# A minibinder against the Haliea ChsH2 zinc ribbon protein

The starting design was a 66-residue helical minibinder set against a ChsH2 rubredoxin-like zinc ribbon domain-containing protein from Haliea.

Target: MMNTPQLDHPLTGPFWEAAARQELQVTWCGRCNHAVWYPRANCPDCGDPLHWRALSGEGLLASWCEVAAGLNPNFPTAYTCALVSPVEAPHIRIVMQLANSPAKKALRCDMPGRVRFIPLQQAAGEPYLAPAFEPYHDADTACDKQLAPG

Starting design: SSFEKEIKAIVFPSEYFGLLGDELKEIIEERYKSKEEKKEIKKIVKKLVEKEGISEDILEKIEKLN

Predicted starting complex, target first:
């Protein structure tokens, strides 16, 4: 049987609860003042308990890959999977889909954008909201089309 | 390389599900039968953790590839 995210897991469930409210949250160490990703109970640097902190959703596209349809049966259509570096925590990478992926040749490293929330399906269950990255369109950035448009 | 890109397409989504690393192992074992391929996959995954920043907890599952 193919698995889906555990929406109520004690370590990661708060991420999905926040996503249901259209918030991107990460674990954060108040003493060290930085994000800790992947989620864990205590800061690896100082030992303090971590807390969940909402981020703006602004970020950079750090990397991406194309995923074929049906590799996981819960994802029957092809999609682009991204690693996103939030502006508040540039050292971490959060995995999410690209929202309504634009043509591949429009994508480039460090492309700015924002996190949206899209419905995804559990195989036999209710839909859930998941973060998805939407890169900003080049049309509103000055002269960006002047450099190797494709 | 094209093999590295293929492995990224399997690995990136599995981190999305973070707690489901057993599914990653099962997919790799079903798709790749060769010891040589599995050895290369382990190297690629270590590189992805170190350079792309995906979760280290995937390494435990990958090291158990047959």
């Amino acid at each position: 049987m193919m698995n889906t995210p555990q929406l109520d897991h004690p370590l990661t469930g708060p991420f999905w609860e926040a996503a249901a409210r259209q918030e991107l949250q990460v674990t954060w160490c108040g003493r060290c003042n930085h994000a800790v990703w992947y989620p864990r109970a205590n800061c690896p640097d100082c030992g303090d308990p971590l807390h969940w902190r909402a981020l703006s959703g602004e970020g950079l596209l750090a990397s991406w890959c194309e995923v074929a349809a049906g590799l996981n049966p819960n994802f029957p259509t092809a999609y682009t999977c991204a690693l996103v570096s939030p502006v508040e925590a540039p050292h971490i990478r959060i995995v999410m889909q690209l929202a309504n992926s634009p043509a591949k040749k429009a994508l480039r490293c460090d492309m700015p954008g924002r996190v949206r929330f899209i419905p995804l399906q559990q195989a036999a269950g209710e839909p859930y909201l998941a973060p998805a990255f939407e890169p900003y369109h080049d049309a509103d950035t000055a002269c960006d089309k002047q450099l190797a448009p494709g | 390389s094209s093999f590295e890109k293929e492995i990224k397409a399997i690995v990136f989504p599995s981190e999305y599900f973070g707690l489901l690393g057993d599914e990653l192992k099962e997919i790799i074992e079903e798709r790749y039968k060769s010891k040589e391929e599995k050895k290369e996959i382990k190297k690629i995954v270590k590189k992805l953790v170190e350079k792309e920043g995906i979760s280290e907890d995937i390494l435990e599952k990958i090291e158990k590839l047959n």

Helix 1 supplied most of the interface. Its Phe12 lay on the target's strands at Ser63, Trp64, Cys65, Cys81 and Leu83. Binder Tyr16 met target Trp16, Val95 and Met96, while binder Phe17 met target Thr4, Pro5 and Phe75. All structures and outcomes were computed predictions, not measurements.

## Helix 1 and its flanks

The predicted effect of Phe17Ile+Arg31Asn was reduced target engagement relative to the start. The swaps removed the ring beside target Pro5 and Phe75 and shortened a side chain resting on target Leu71. The mutant had no reliable pose to show which mattered.

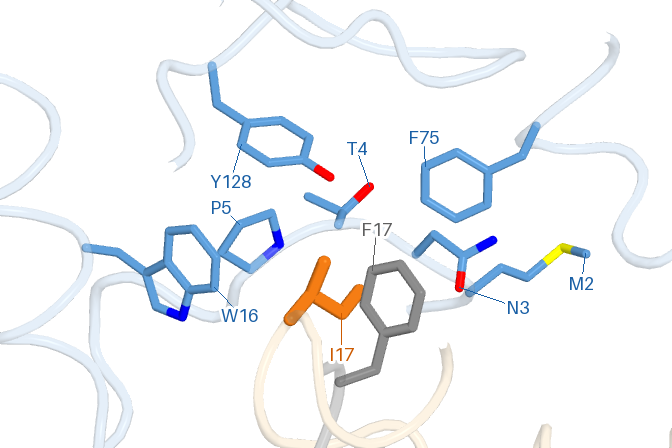
Phe17Ile near target Thr4, Pro5 and Phe75, with the old side chain gray, the new one orange and target residues blue. Dashes in these pictures mark polar contacts in a single prediction; the text counts only contacts that most of the models share.

Tyr16Ser+Glu23Ile, placed in the starting design, shifted predicted binding unfavorably. Its placement was uncertain, but serine was probably too small to replace a ring against target Trp16, Val95 and Met96. Binder Glu23 had touched target Met2.

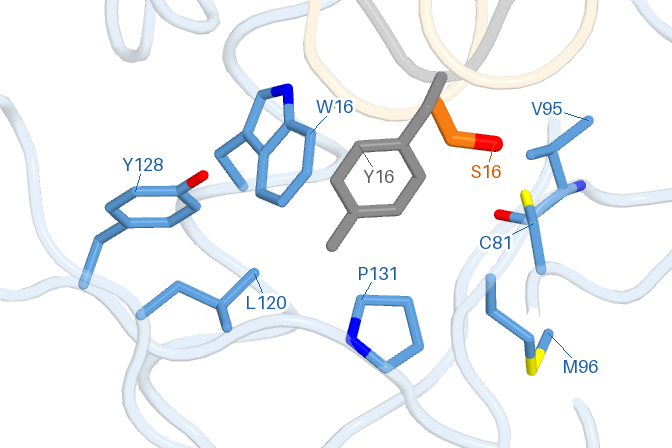
Tyr16Ser, overlaid on the earlier pose, near target Trp16, Val95 and Met96.

Gly53Glu was predicted to disfavor complex formation. The loop glycine had only grazed target Arg93, and the mutant could not be placed confidently. The loop may have needed glycine's backbone freedom.

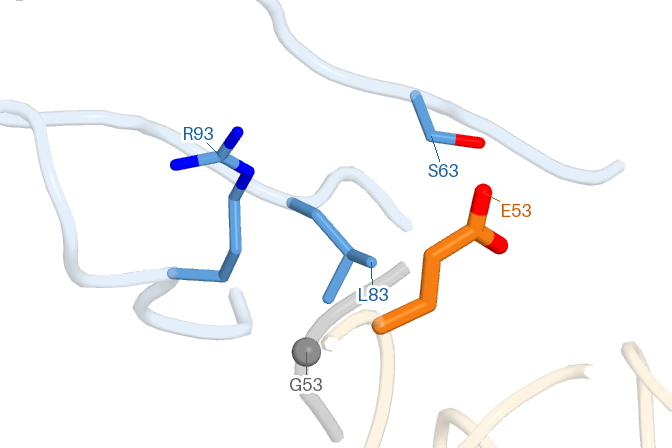
Gly53Glu near target Ser63, Leu83 and Arg93.

The Phe12Tyr+Phe17Ser+Glu52Lys mutant's modelled engagement faded. It added a hydroxyl near target Cys81 and Leu83, removed the ring against target Phe75 and reversed a charge near target Arg93. Without a dependable pose, the cause stayed open.

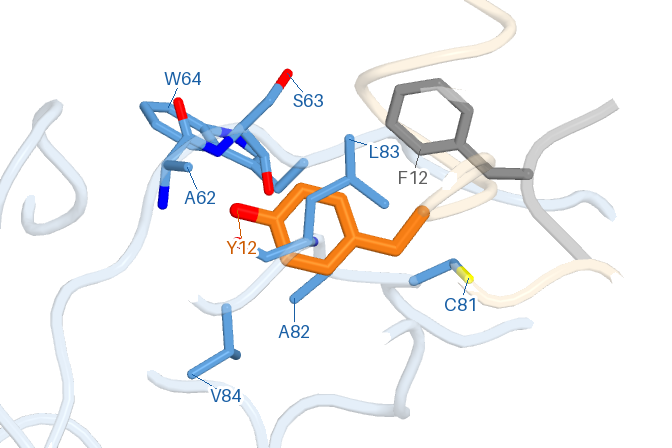
Phe12Tyr, overlaid on the earlier pose, near target Trp64, Cys81 and Leu83.

## The end of helix 1 and the adjoining loop

The predicted effect of Ile10Tyr+Pro13Gln+Gly18Leu was improved engagement, and this became the working design. Binder Tyr10 kept the contact with target Leu71. Gln13 traded proline's packing on target Cys81 for hydrogen bonds to target Asn72 and Tyr79. Where glycine had made no lasting contact, Leu18 reached target Thr12, Phe15, Trp37, Tyr38 and Pro39, a largely aromatic patch suited to a nonpolar side chain. The pose also shifted, so no single swap could be credited.

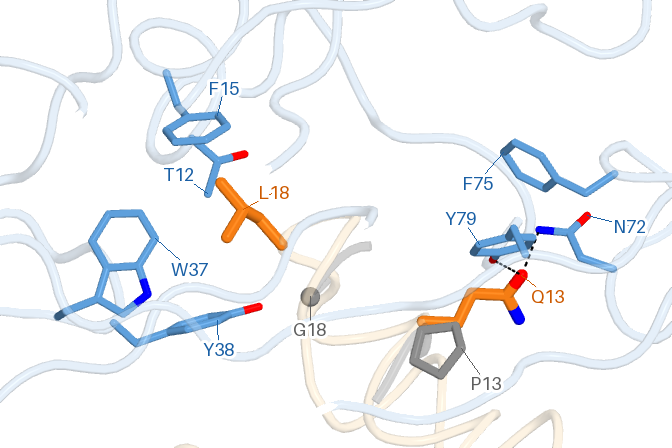
Gly18Leu and Pro13Gln near target Phe15, Trp37, Tyr38, Asn72 and Tyr79.

Glu15Ala+Phe17Leu shifted predicted binding favorably and was carried forward. Binder Ala15 kept target Val95 but lost target Tyr38, while Leu17 kept target Thr4, Pro5 and Phe75 but lost Asn3. Removing a charge from a nonpolar surface may have outweighed the lost packing, although neither swap was tested alone.

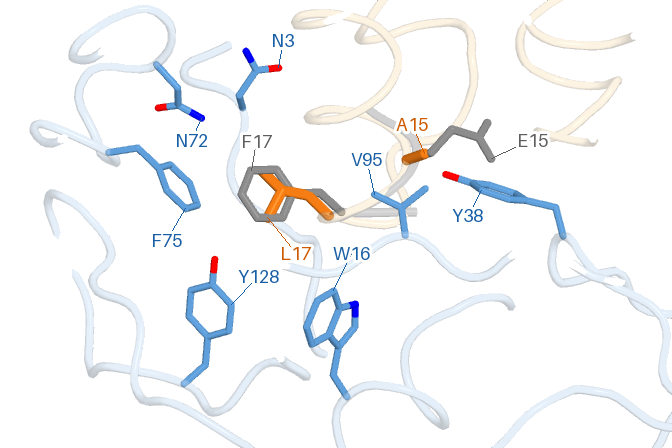
Phe17Leu and Glu15Ala near target Tyr38, Phe75 and Val95.

Gln13Trp+Tyr16Val+Leu18His was predicted to strongly disfavor complex formation, and no trustworthy pose emerged. The swaps removed the amide bonded to target Asn72 and Tyr79, shrank the side chain among target Phe75, Cys81 and Met96, and offered polar histidine to the aromatic patch.

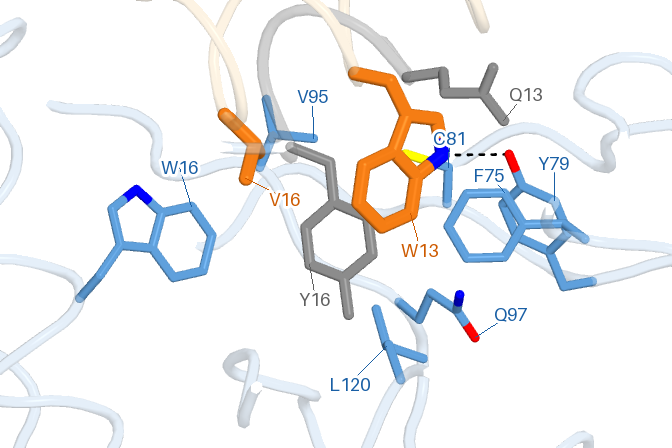
Tyr16Val and Gln13Trp near target Phe75, Tyr79, Cys81 and Val95.

The Gln13Ile+Tyr16Thr+Glu52Met mutant's computed engagement faded sharply, with its pose unresolved. Isoleucine could not supply glutamine's hydrogen bonds, and threonine probably underfilled tyrosine's pocket. Binder Glu52 had rested on target Leu83.

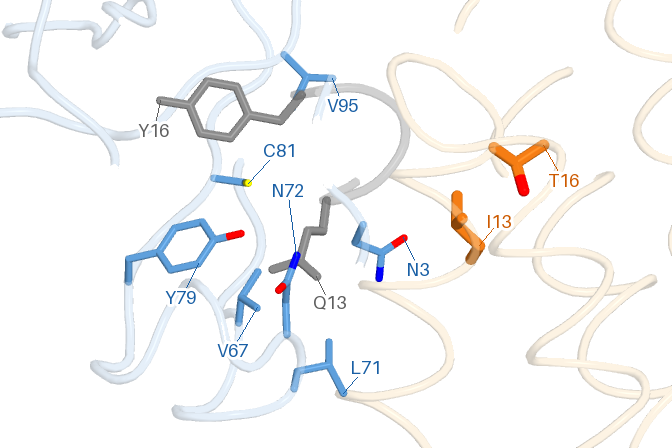
Tyr16Thr and Gln13Ile, overlaid on the earlier pose, near target Asn72, Tyr79 and Val95.

For Phe12Asn+Gln13Val+Leu17Trp, predicted engagement fell below the working design's. Binder Trp17 spread further than leucine and hydrogen-bonded to target Tyr128. However, Asn12 lost target Cys65 and Leu83, and Val13 touched target Phe75 in place of glutamine's hydrogen bonds. Those losses apparently outweighed the gains.

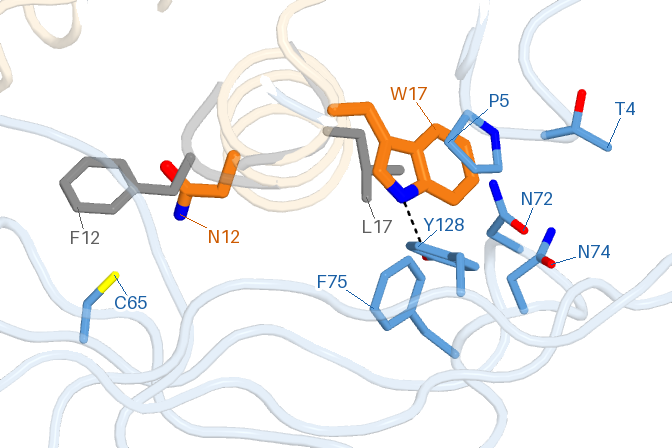
Leu17Trp and Phe12Asn near target Cys65, Phe75 and Tyr128.

## Around target Leu83, Val95 and Tyr38

Glu52Asp left predicted binding about where it was and was not kept. The shorter acid still lay against target Leu83, suggesting that the extra length mattered little.

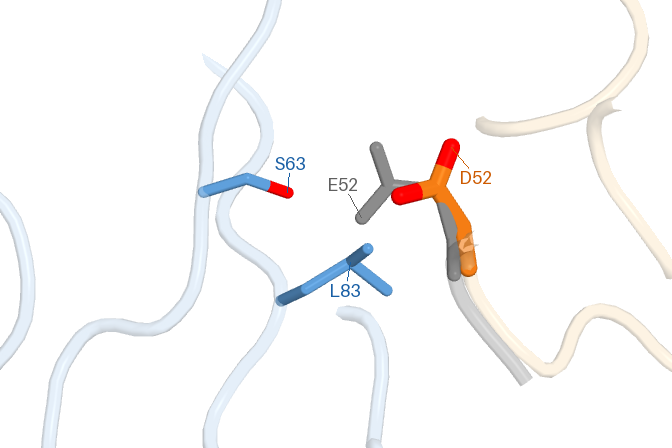
Glu52Asp near target Ser63 and Leu83.

Ala15Gln was predicted to favor complex formation and joined the working design. Glutamine kept target Val95 and regained target Tyr38, plausibly offering the original glutamate's reach without its charge. Binder Phe12 also gained target Val95, and binder Leu20 gained target Thr12 and Tyr38.

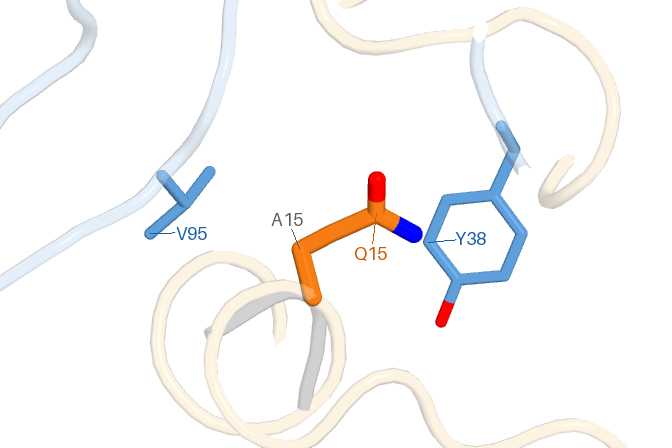
Ala15Gln near target Tyr38 and Val95.

The Gln15Ala+Glu23Ile+Ser55Asp mutant's modelled engagement dropped steeply. Alanine undid the previous swap, and Ile23 stayed peripheral. Asp55 lost serine's hydrogen bond to the backbone of target Tyr38, perhaps because a carboxylate cannot donate one.

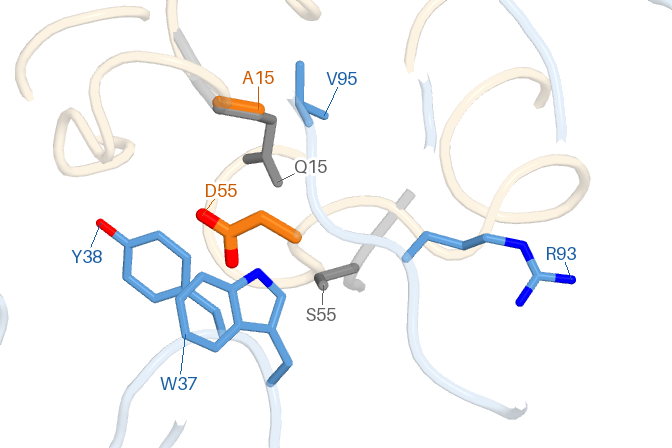
Ser55Asp and Gln15Ala near target Trp37, Tyr38 and Val95.

With Ile58Pro, predicted engagement was comparable to the working design's, and the swap was set aside. Proline met target Tyr38 where isoleucine had no stable contact, but this brought no clear benefit.

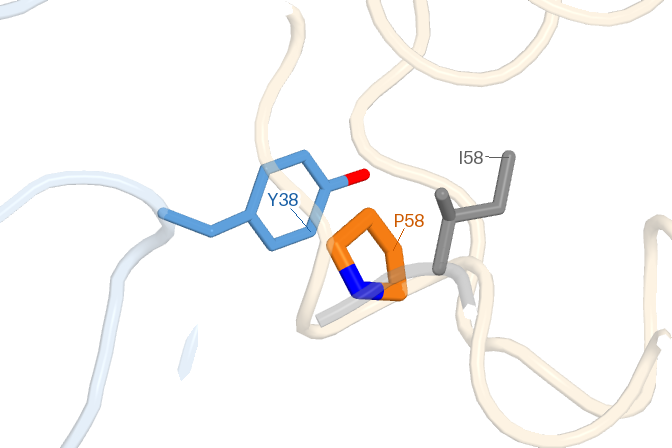
Ile58Pro beside target Tyr38.

## The aromatic patch and the strand pocket

Gln15Tyr+Leu18Met shifted predicted binding unfavorably. Both positions kept their partners, and Met18 added a backbone hydrogen bond to target Tyr38, so the direct contacts did not explain it. The cost may have lain nearby, where binder Phe12 lost target Val95 and binder Leu20 lost target Leu11 and Thr12.

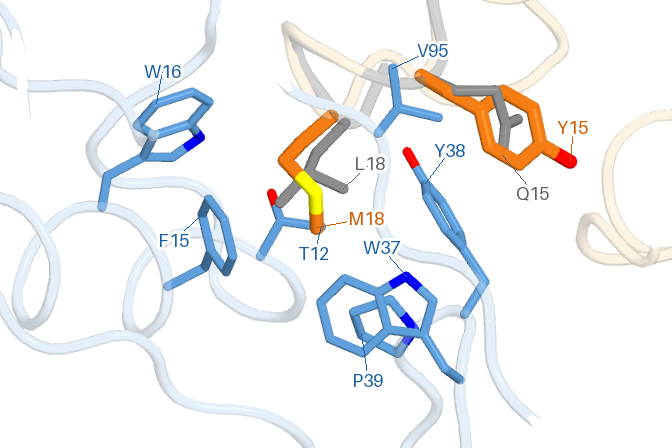
Leu18Met and Gln15Tyr near target Phe15, Trp37, Tyr38 and Val95.

Glu6Gly+Tyr10Trp+Leu18Tyr was predicted to heavily disfavor complex formation. Binder Tyr18 left the aromatic patch for target Asn3 and Thr4, suggesting that it did not fit leucine's site. Trp10 still touched target Leu71, while Gly6 gave up only a glancing contact but may have loosened helix 1.

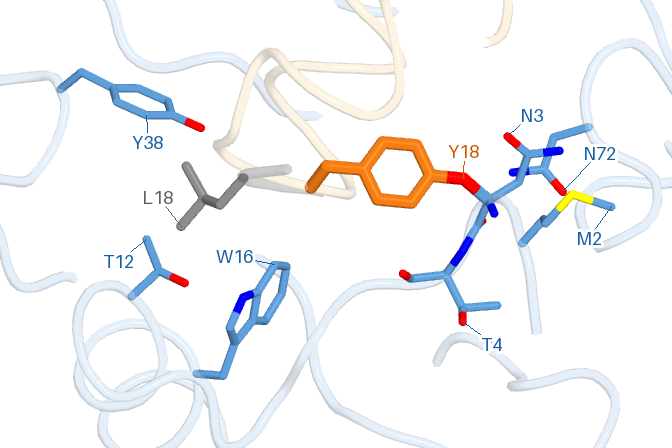
Leu18Tyr with target Asn3, Thr4, Trp16 and Tyr38.

The Tyr16Phe+Leu20Tyr+Ile27Phe mutant's computed engagement weakened. Binder Phe16 gained target Phe75 but lost target Val95 and the hydrogen bond to target Pro131's backbone. Tyr20 kept leucine's partners, and Phe27 reached target Met2. Altered pocket packing or the added bulk elsewhere could have been responsible.

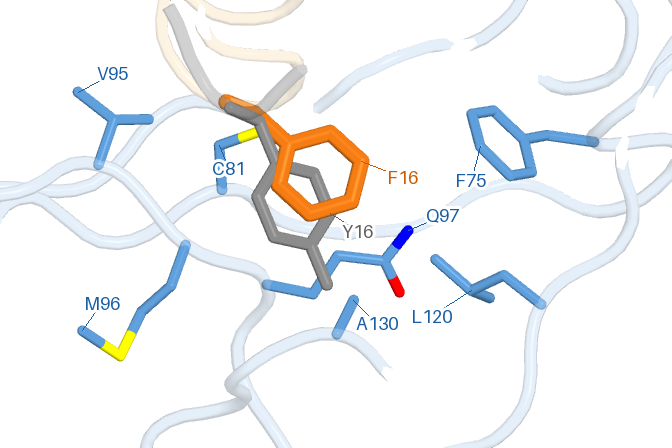
Tyr16Phe near target Phe75, Cys81, Val95 and Met96.

The predicted effect of Tyr16Met+Glu29Lys+Ile58Pro was improved engagement, and all three swaps were kept. Binder Met16 settled among target Phe75, Tyr79, Cys81, Val95, Met96 and Gln97 without tyrosine's hydrogen bond, which therefore seemed dispensable. Lys29 stayed off the target, and Pro58, again on target Tyr38, had been neutral alone. Methionine's flexible fit was thus the likeliest explanation, though it was not isolated.

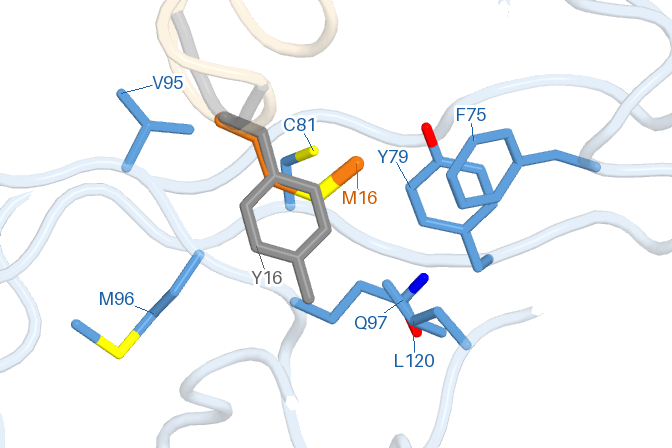
Tyr16Met near target Phe75, Tyr79, Cys81 and Val95.

Lys8Thr+Leu17Arg+Ile54Lys shifted predicted binding very unfavorably and gave no credible pose. Binder Lys8 had leaned on target Cys65. The other swaps put charges where nonpolar side chains had covered target Pro5, Phe75 and Val95, and burying those charges would probably have been costly.

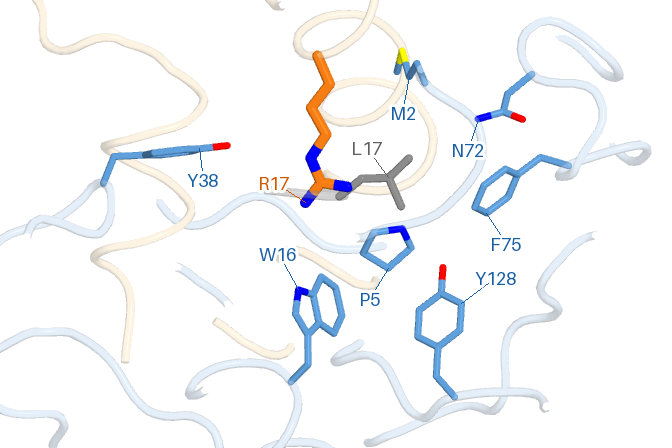
Leu17Arg, overlaid on the earlier pose, near target Pro5, Phe75 and Tyr128.

## The whole interface

The best design carried Ile10Tyr+Pro13Gln+Glu15Gln+Tyr16Met+Phe17Leu+Gly18Leu+Glu29Lys+Ile58Pro. Its interface was modelled confidently, and its predicted binding was far better than the start's.

Final design: SSFEKEIKAYVFQSQMLLLLGDELKEIIKERYKSKEEKKEIKKIVKKLVEKEGISEDPLEKIEKLN

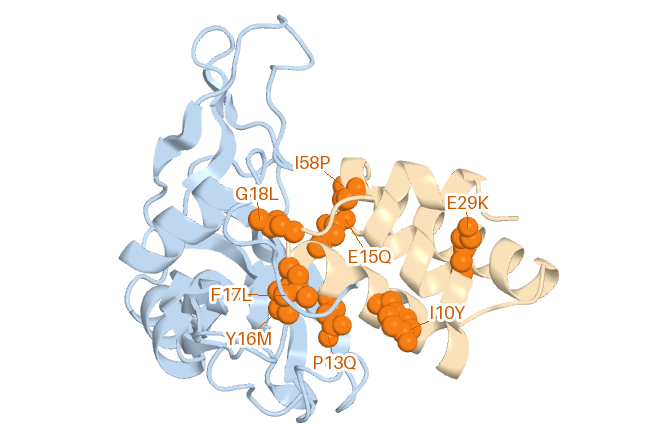
The final complex, with the target pale blue, the binder pale orange and side chains that differ from the start as orange spheres.

The predictions favored a nonpolar core on helix 1 and its loop: Phe12 on the target's strands, flexible Met16 beside target Cys81 and Val95, Leu17 against target Pro5 and Phe75, and Leu18 in the aromatic patch. Around that core they favored neutral polar side chains, with Gln13 bonding to target Tyr79, Gln15 spanning target Tyr38 and Val95, and Ser55 bonding to target Tyr38's backbone. Of these, only Gln15 was supported by a lone swap.

The predictions disfavored glutamate in place of binder Gly53. They also went against mutants with small side chains at binder position 16, more polar ones at 12, nonpolar replacements for Gln13, rings at 18, or charges at 17, 54 and 55, although those swaps always came with others.